Editing a minibinder against Rhizopus FAM72

The binder covers a surface of Rhizopus protein FAM72 where a helix bearing acidic and nonpolar side chains meets a largely hydrophobic strand and nearby cysteine-rich loops. All structures here are computed, and every verdict on binding comes from a prediction, not a measurement.

Target sequence: MSAPFYLADIGEVIMEWHRVNDRGGVGQRPVYRVECGDCSTVLSDRCMRAALLSDKKTVIYSTDMQPTTVGYIYGDYSAPCCGCRLRDIACITCGKELGYNITFPCTECLSSENNSHYWMFRECNVTSKQILFEGNIKYY

Starting binder sequence: MRRRKEEFKRILLRRFNHPGFLIPADSREELKDLLRYVLDRIARVPDPEFRELAVDIVEELFGAVGENMFGEEAKREVERIVEEFRRSQ

Structure prediction before any mutation:
Amino acid sequence: MSAPFYLADIGEVIMEWHRVNDRGGVGQRPVYRVECGDCSTVLSDRCMRAALLSDKKTVIYSTDMQPTTVGYIYGDYSAPCCGCRLRDIACITCGKELGYNITFPCTECLSSENNSHYWMFRECNVTSKQILFEGNIKYY
Amino acid sequence: MRRRKEEFKRILLRRFNHPGFLIPADSREELKDLLRYVLDRIARVPDPEFRELAVDIVEELFGAVGENMFGEEAKREVERIVEEFRRSQ
């Protein structure tokens, strides 16, 4: 193995930092309620807010639980540069496109510090509100 | 040579095409701390030309993430941290 692998992979460094700071997955992060941007149907009440590197650093609300209020649209497809299989998702109430689901994660996505968050809502398609418990920030 | 730079860039960015690789951050301060950690690791790259390439890529990445997650001031804060790092090299 060459020295560049352990010195140069930004993704590995980011995952290492999260492990060192005990931030792996969603353990100590604020929780968001997310609704369809067009019709306000509730999509999830356990989302994490994050940036997605593969899509121009777009803000994503991600969750580990399948929402009951979304449906798949179009056929499944492969990610351009890895082994992930994907399907786009839409609001079952109004049909608005919302984001995507990773239906089959590749090995590297399985090893990432996303804590099995495979349901992705793009920020531009939804409205969000941080959830409070008794007036305080609710954490996972 | 040019092939070595392309391979370095490919290795550096290999997770950027993964649809499940997320960067969670709860605040501008958390993002800035992560940036400093990444830059510290880049400082270990022995070749100054490759090190400079890595710094340019990281500035663009964290600038965009900062702006998208926390607004334009976060982007300016990223630029200031990278400038400080460059002067320390």

The 89-residue binder lays a loop, residues 18 to 26, across this surface, with its first three helices touching the target around it. Edits are always to the binder, and target residues are labelled as such. Each design is built on and compared with the working design, the best so far.

Design 1 makes R15→G, F21→R, Y37→F and N68→Q, and if tested it should come out behind the starting design. In the loop, F21 lies among target I14, M15 and L53. Arginine keeps the leucine contact but turns to target D9 and E12, plausibly a poor trade of nonpolar burial for salt bridges. G15 in helix 1 loses the bridge to target E12, F37 in helix 2 loses the hydrogen bond to target E16, and Q68 still bonds to target K57. The start remains the working design.

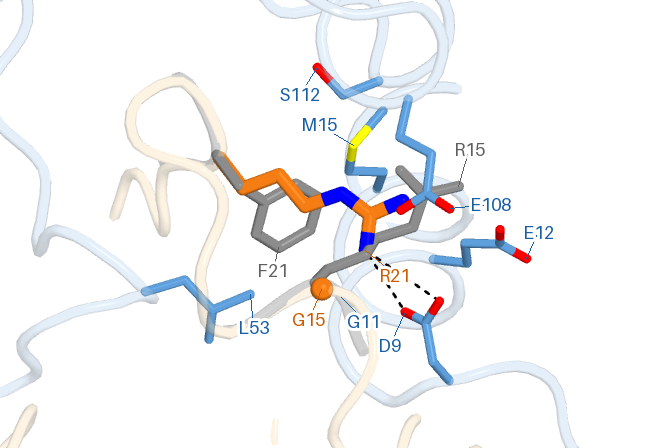
F21→R and R15→G near target D9, E12, M15 and L53, with old side chains gray, new ones orange and target residues blue. Throughout, dashed lines are the polar contacts of just the one model drawn; the description keeps to bonds found in a majority of the models.

Design 2 carries G20→N, A25→V, E30→I and Y37→M, and its predicted engagement of the target wanes sharply. Loop residue G20 makes a backbone hydrogen bond to target N114, which is lost as asparagine presses against target I102 and C109. In helix 2, I30 cannot keep the salt bridges to target R23 and R29, and M37 lets go of target V13 and E16. V25 stays peripheral. The edits are dropped.

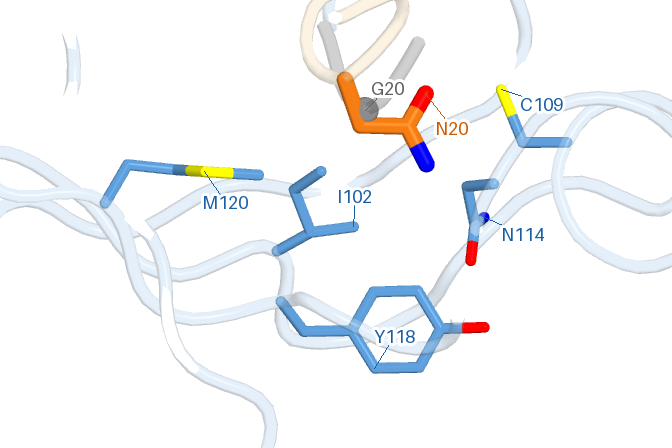
G20→N beside target I102, C109 and N114.

In design 3, F16→Y and D33→P are expected to weaken binding greatly. F16 had rested on target L53, while D33 only grazed target W17. The variant cannot be placed reliably, so its contacts are unknown. Proline may disrupt helix 2, since it cannot donate a backbone hydrogen bond. Neither edit is kept.

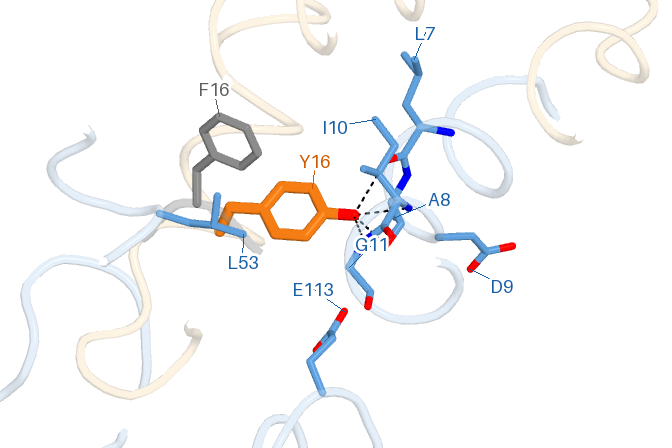
F16→Y with target I10, G11 and L53.

With L12→K, G20→S, R44→V and V65→I, design 4 is modelled to grip the target far worse. In helix 1, K12 still touches target I10 but loses the backbone pairing with it, bonding to the backbone of target L7 instead. Nearby, binder R14 loses its bridges to target D9 and E12. S20, like asparagine, loses the bond to target N114, suggesting that this turn suits glycine. I65 retains target A51, and position 44 stays clear of the target. The start is retained.

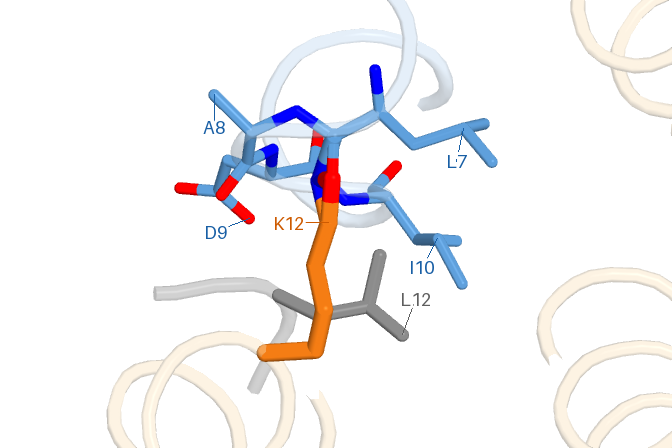
L12→K alongside target L7, A8 and I10.

The changes in design 5, L12→F, R14→K, P24→D and V65→L, seem to hurt predicted binding. D24 in the loop gains a salt bridge to target R29 but leaves target H18. K14 keeps the bridge to target E108 and loses those to target D9 and E12, perhaps because lysine cannot span partners as arginine does. F12 preserves the pairing with target I10, while L65 slips off target A51. Nothing carries forward.

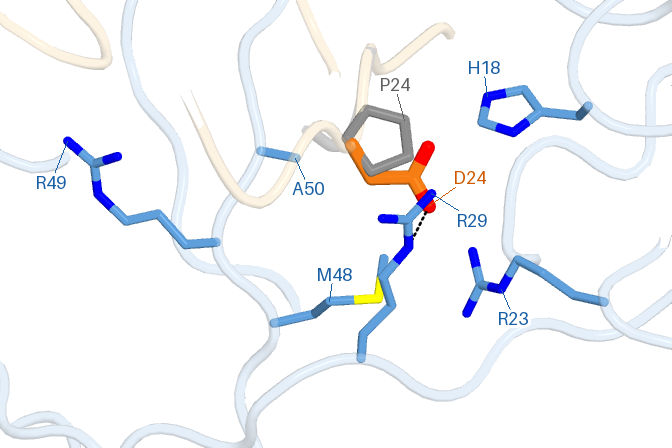
P24→D near target H18, R29 and M48.

For design 6, F8→Y and L34→Y, the computed affinity shows a steep decline from the working design. L34 in helix 2 sits against target I14 and W17, and tyrosine keeps only the tryptophan. Y8 reaches target P4 and L7, but helix 1 loses its backbone pairing with target I10 and its bridge to target D9. Added bulk may unseat the helices, and the pair is discarded.

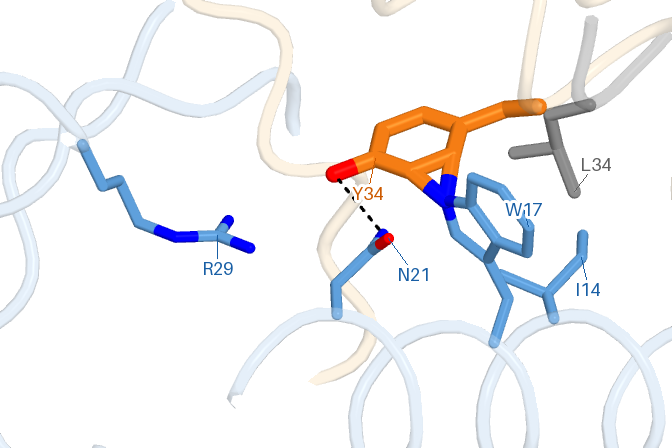
L34→Y beside target I14 and W17.

If design 7, with L12→M, F16→Q, E30→Y and L34→I, is tested, it should fall far behind the working design. The binder shifts, M12 loses target I10, and Q16 gives up the nonpolar contact with target L53. Y30 exchanges salt bridges for hydrogen bonds to the backbone of target Q28 and R29. I34 keeps leucine's partners, so the damage may lie elsewhere. The edits are set aside.

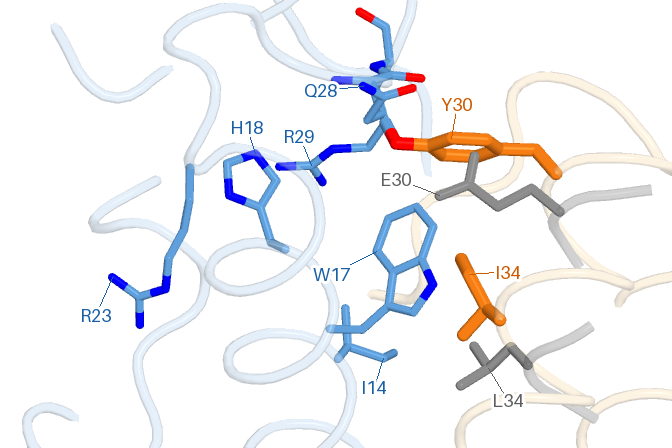
E30→Y and L34→I among target I14, W17, Q28 and R29.

Design 8 pairs L34→A with L61→F, and modelled engagement falls steeply. A34 appears too short to reach target I14. In helix 3, F61 leaves target L53 and K57 for target K56. Each edit thins the hydrophobic contact, a likely cause of the drop, and neither is kept.

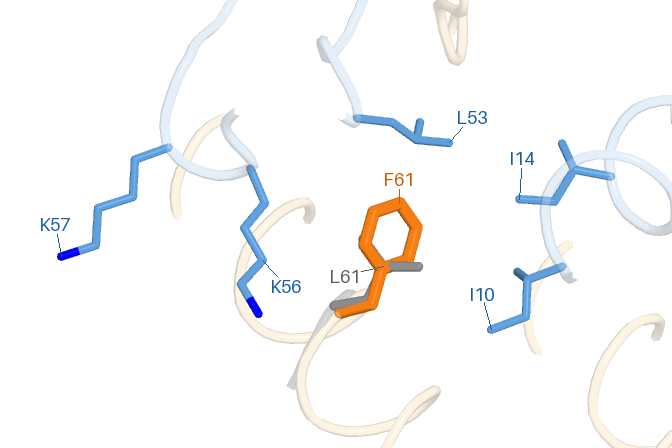
L61→F near target L53, K56 and K57.

In design 9, P24→Y, R44→E, E60→D and E79→R are expected to improve binding. P24 had touched target H18, R29 and M48. Tyrosine extends from the loop to target A50 and N114, hydrogen bonding to target S62 and the backbone of target N114, while its own backbone bonds to target H18. A ring with a polar tip suits such a mixed site. The other edited residues make no steady contact here, so Y24 is the likeliest contributor, though it is not tested alone. All these edits enter the working design.

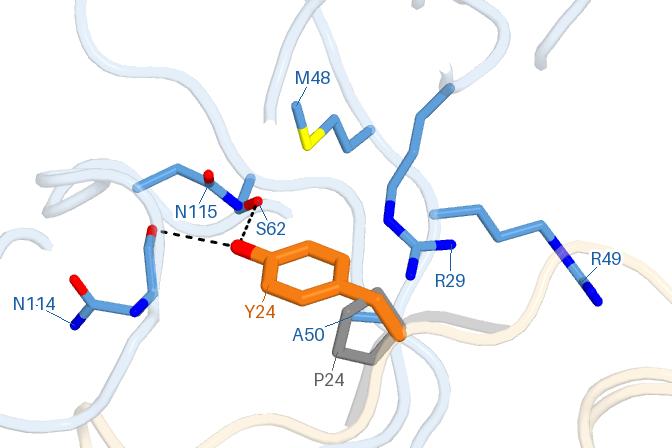
P24→Y among target R29, M48, A50, S62 and N114.

With P19→N and V65→A, design 10 has a much poorer predicted grip. P19 nestles among target A79, C82, C84, L86, Y100 and I102, a largely nonpolar pocket that should suit its compact ring. Asparagine leaves the pocket and only brushes target N115, and the binder shifts. A65 in helix 3 scarcely reaches target A51. Design 9 stands.

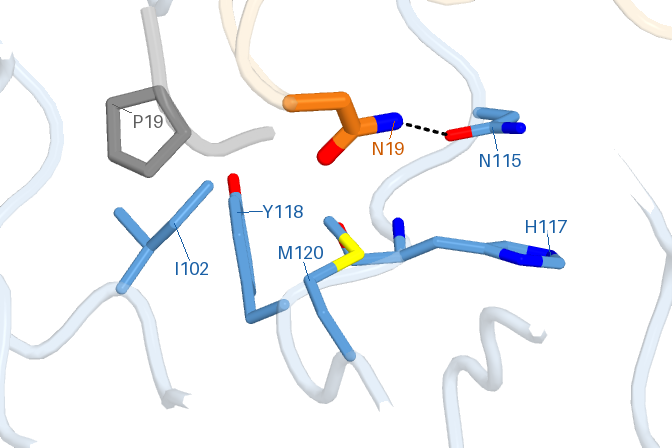
P19→N near target I102, N115 and H117, with the old binder laid onto the new pose.

The Y37→W and P46→Y changes in design 11 seem to do nothing appreciable to predicted binding. W37 stays against target E16 and W17, replacing the hydrogen bond to the glutamate with one to the backbone of target V13. Y46, in the loop after helix 2, gains a bond to the backbone of target A8, while binder R15 loses a bridge to target E108. Gains and losses may cancel, and design 9 stays.

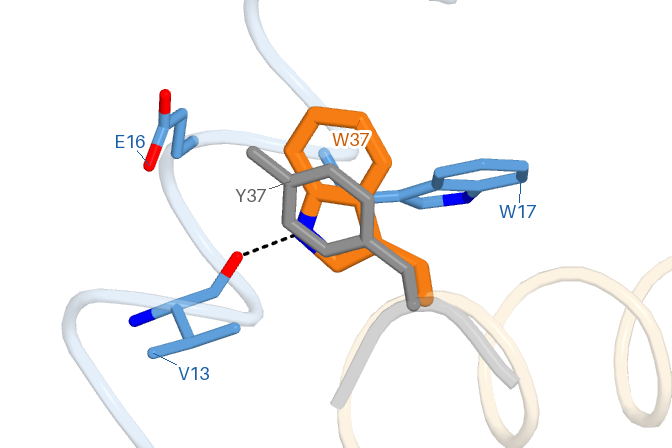
Y37→W beside target V13, E16 and W17.

The affinity prediction for design 12, with F21→W, L22→M, P46→I and N68→H, is a decline from the working design. W21 adds target E12 and C109 but loses target I14, and M22 keeps leucine's neighbours while adding target S62. H68 gives up hydrogen bonds to the backbone of target K56 and K57, and I46 only skims target L7. The contacts do not clearly explain the decline. The edits are dropped.

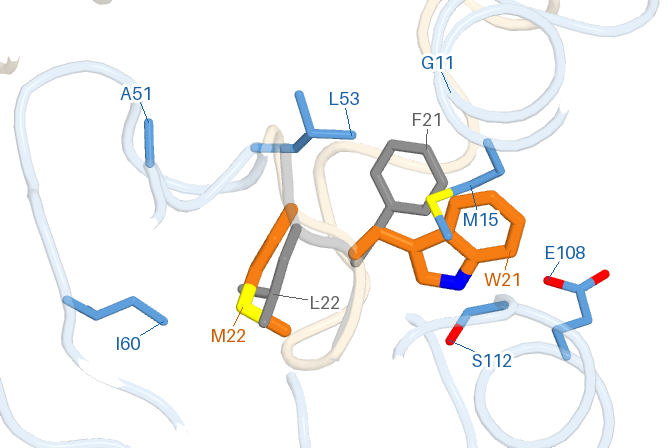
F21→W and L22→M among target M15, L53, I60 and S112.

Design 13 makes R15→E and V65→K, and in a test it should finish well behind the working design. R15 bridges target E12 and E108, whereas glutamate makes no steady contact and is probably repelled by those acids. Helix 1 also loses its pairing with target I10. K65 bonds to the backbone of target L52 and D55 but brings charge to a nonpolar spot by target A51. Either edit could be responsible, and neither is kept.

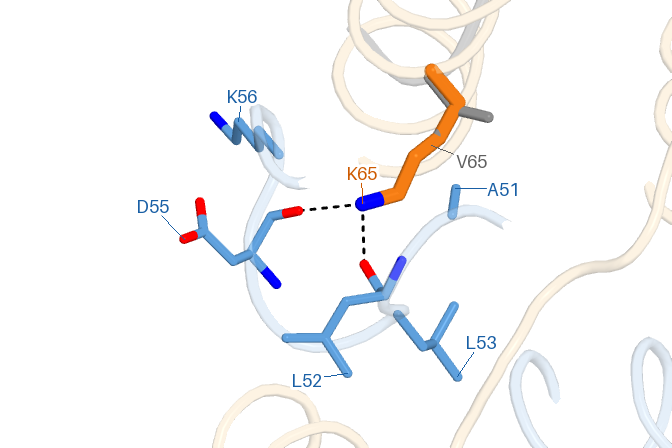
V65→K near target A51, L52 and D55.

Design 14 carries F8→W, N17→Y, E30→Q and L34→W, and computed engagement weakens greatly. As the binder shifts, Y17 at the end of helix 1 moves from target C81 to target S54. Q30 loses the bridge to target R29, and W34, like tyrosine and alanine there, loses target I14. W8 keeps the same partners. The large ring at 34 may fit poorly against the target helix. Design 9 remains in place.

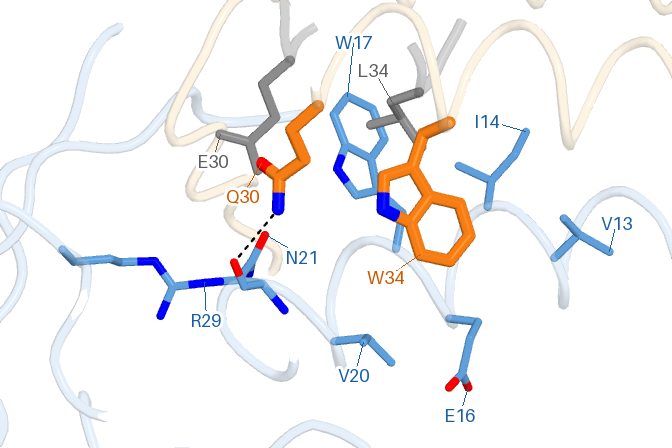
L34→W and E30→Q near target I14, W17, N21 and R29.

In design 15, I23→V, D33→V, Y37→M and N68→L are expected to weaken binding. V23 keeps the loop's backbone pairing with target A51 but, being shorter, misses target I14. M37 again touches only target W17, which suggests that a ring covers this helix better. L68 trades hydrogen bonds for contact with target T58 and V59, and V33 stays on target W17. None is adopted.

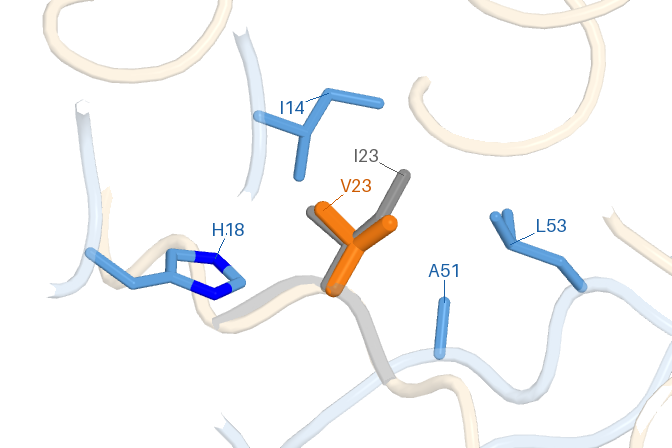
I23→V beside target I14, A51 and L53.

With F21→L and I23→Y, design 16 is predicted to hold the target far less well. L21 retains target M15 and L53 but loses target G11, I14 and S112. Y23 still pairs with the backbone of target A51, yet it too loses target I14. The loop's fit seems to depend on side-chain shape as well as hydrophobicity. The pair is rejected.

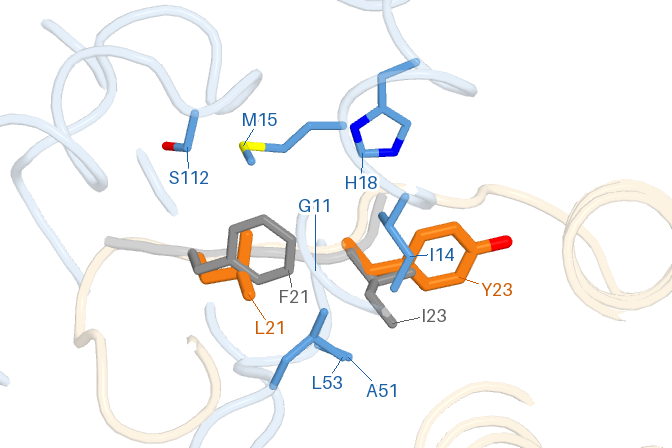
F21→L and I23→Y among target I14, M15, A51 and L53.

The changes in design 17, E7→W, L22→M, E30→F and E44→D, seem to hurt modelled binding badly. F30 lies against target W17 and H18 in place of bridging to target R29, and binder Y24 loses its backbone bond to target H18. M22 keeps its site and adds target A51 and S62, while W7 and D44 lie by the target's N-terminal stretch. The lost polar contacts are plausible causes. The working design is unchanged.

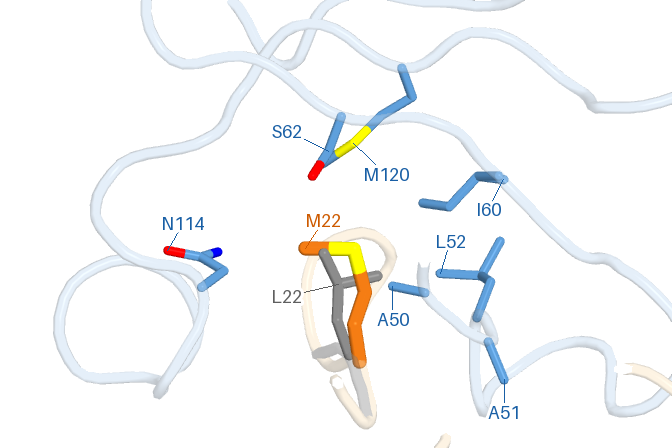
L22→M among target A50, L52, I60 and M120.

For design 18, R15→G and Y37→F, predicted affinity improves over the working design. G15 gives up the bridges to target E12 and E108 and only brushes target D9 and L53. F37 keeps its ring against target V13, E16 and W17 without the hydrogen bond. These losses do not explain the gain. Both edits also appear in design 1, which points to F21→R or N68→Q as the liability there, although the background differs. Both carry forward.

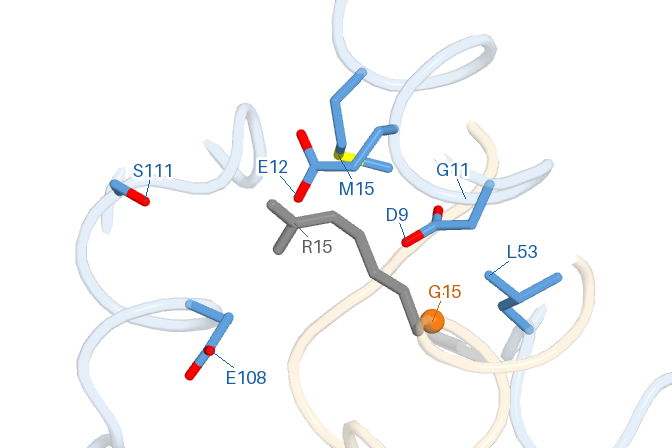
R15→G near target D9, E12, L53 and E108.

If design 19, with D26→Q, E30→R, I42→L and A64→L, is tested, it should trail the working design. D26 in the loop and E30 in helix 2 each form a salt bridge with target R29. Q26 merely touches that arginine, and R30 keeps target W17 while bringing positive charge near a basic patch, probably an unfavourable exchange. L42 has no steady contact, and L64 still meets target K56. The edits are dropped.

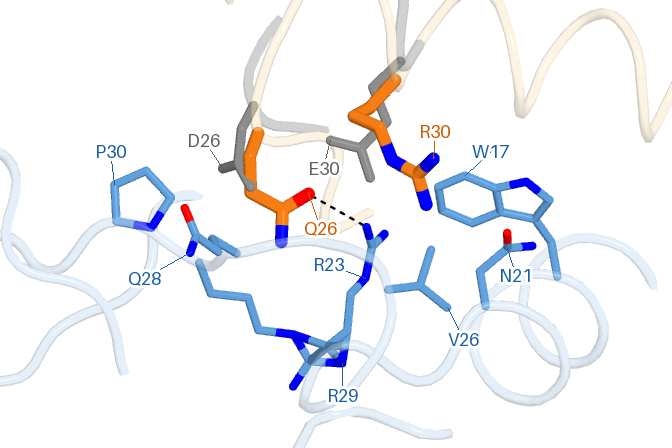
D26→Q and E30→R near target W17, R29 and P30.

The best design overall is design 18, which differs from the start by R15→G, P24→Y, Y37→F, R44→E, E60→D and E79→R. It is predicted to bind better than the start, with a confidently modelled interface in which D60 also forms a salt bridge with target K56.

Final binder sequence: MRRRKEEFKRILLRGFNHPGFLIYADSREELKDLLRFVLDRIAEVPDPEFRELAVDIVEDLFGAVGENMFGEEAKREVRRIVEEFRRSQ

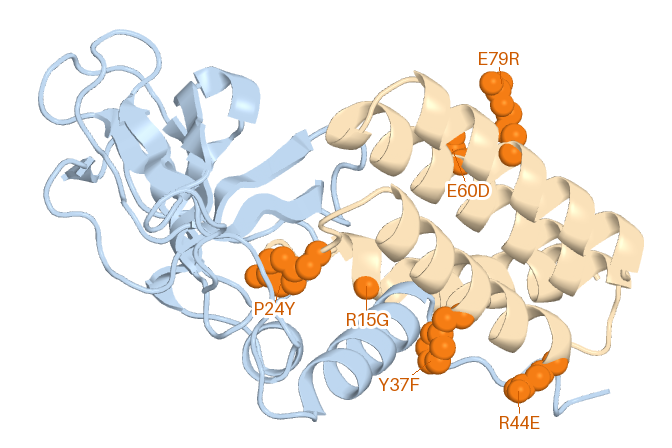
The final complex, with the target pale blue, the binder pale orange and side chains that differ from the start as orange spheres.

Because edits always come in groups, the preferences at single positions are inferences. The predictions favor a closely fitted binder loop: proline at 19 in the pocket by target Y100 and I102, glycine at 20, phenylalanine at 21 against target M15 and L53, leucine at 22 by target L52, and isoleucine at 23 touching target I14 while pairing with the backbone of target A51. At 24 they favor tyrosine, which reaches target S62 and N114.

Around the loop, they favor binder L12 on target I10, binder R14 by target D9, and acids at 26 and 30 facing target R29. Leucine at 34 and an aromatic ring at 37 cover the target helix around its W17, while binder L61 and V65 cover target L53 and A51. The salt bridges at 15 and the hydroxyl at 37 appear dispensable. The predictions disfavor charge at 21 or 65, an acid at 15, loss of the acid at 30, proline at 33, and much larger or smaller side chains at 34.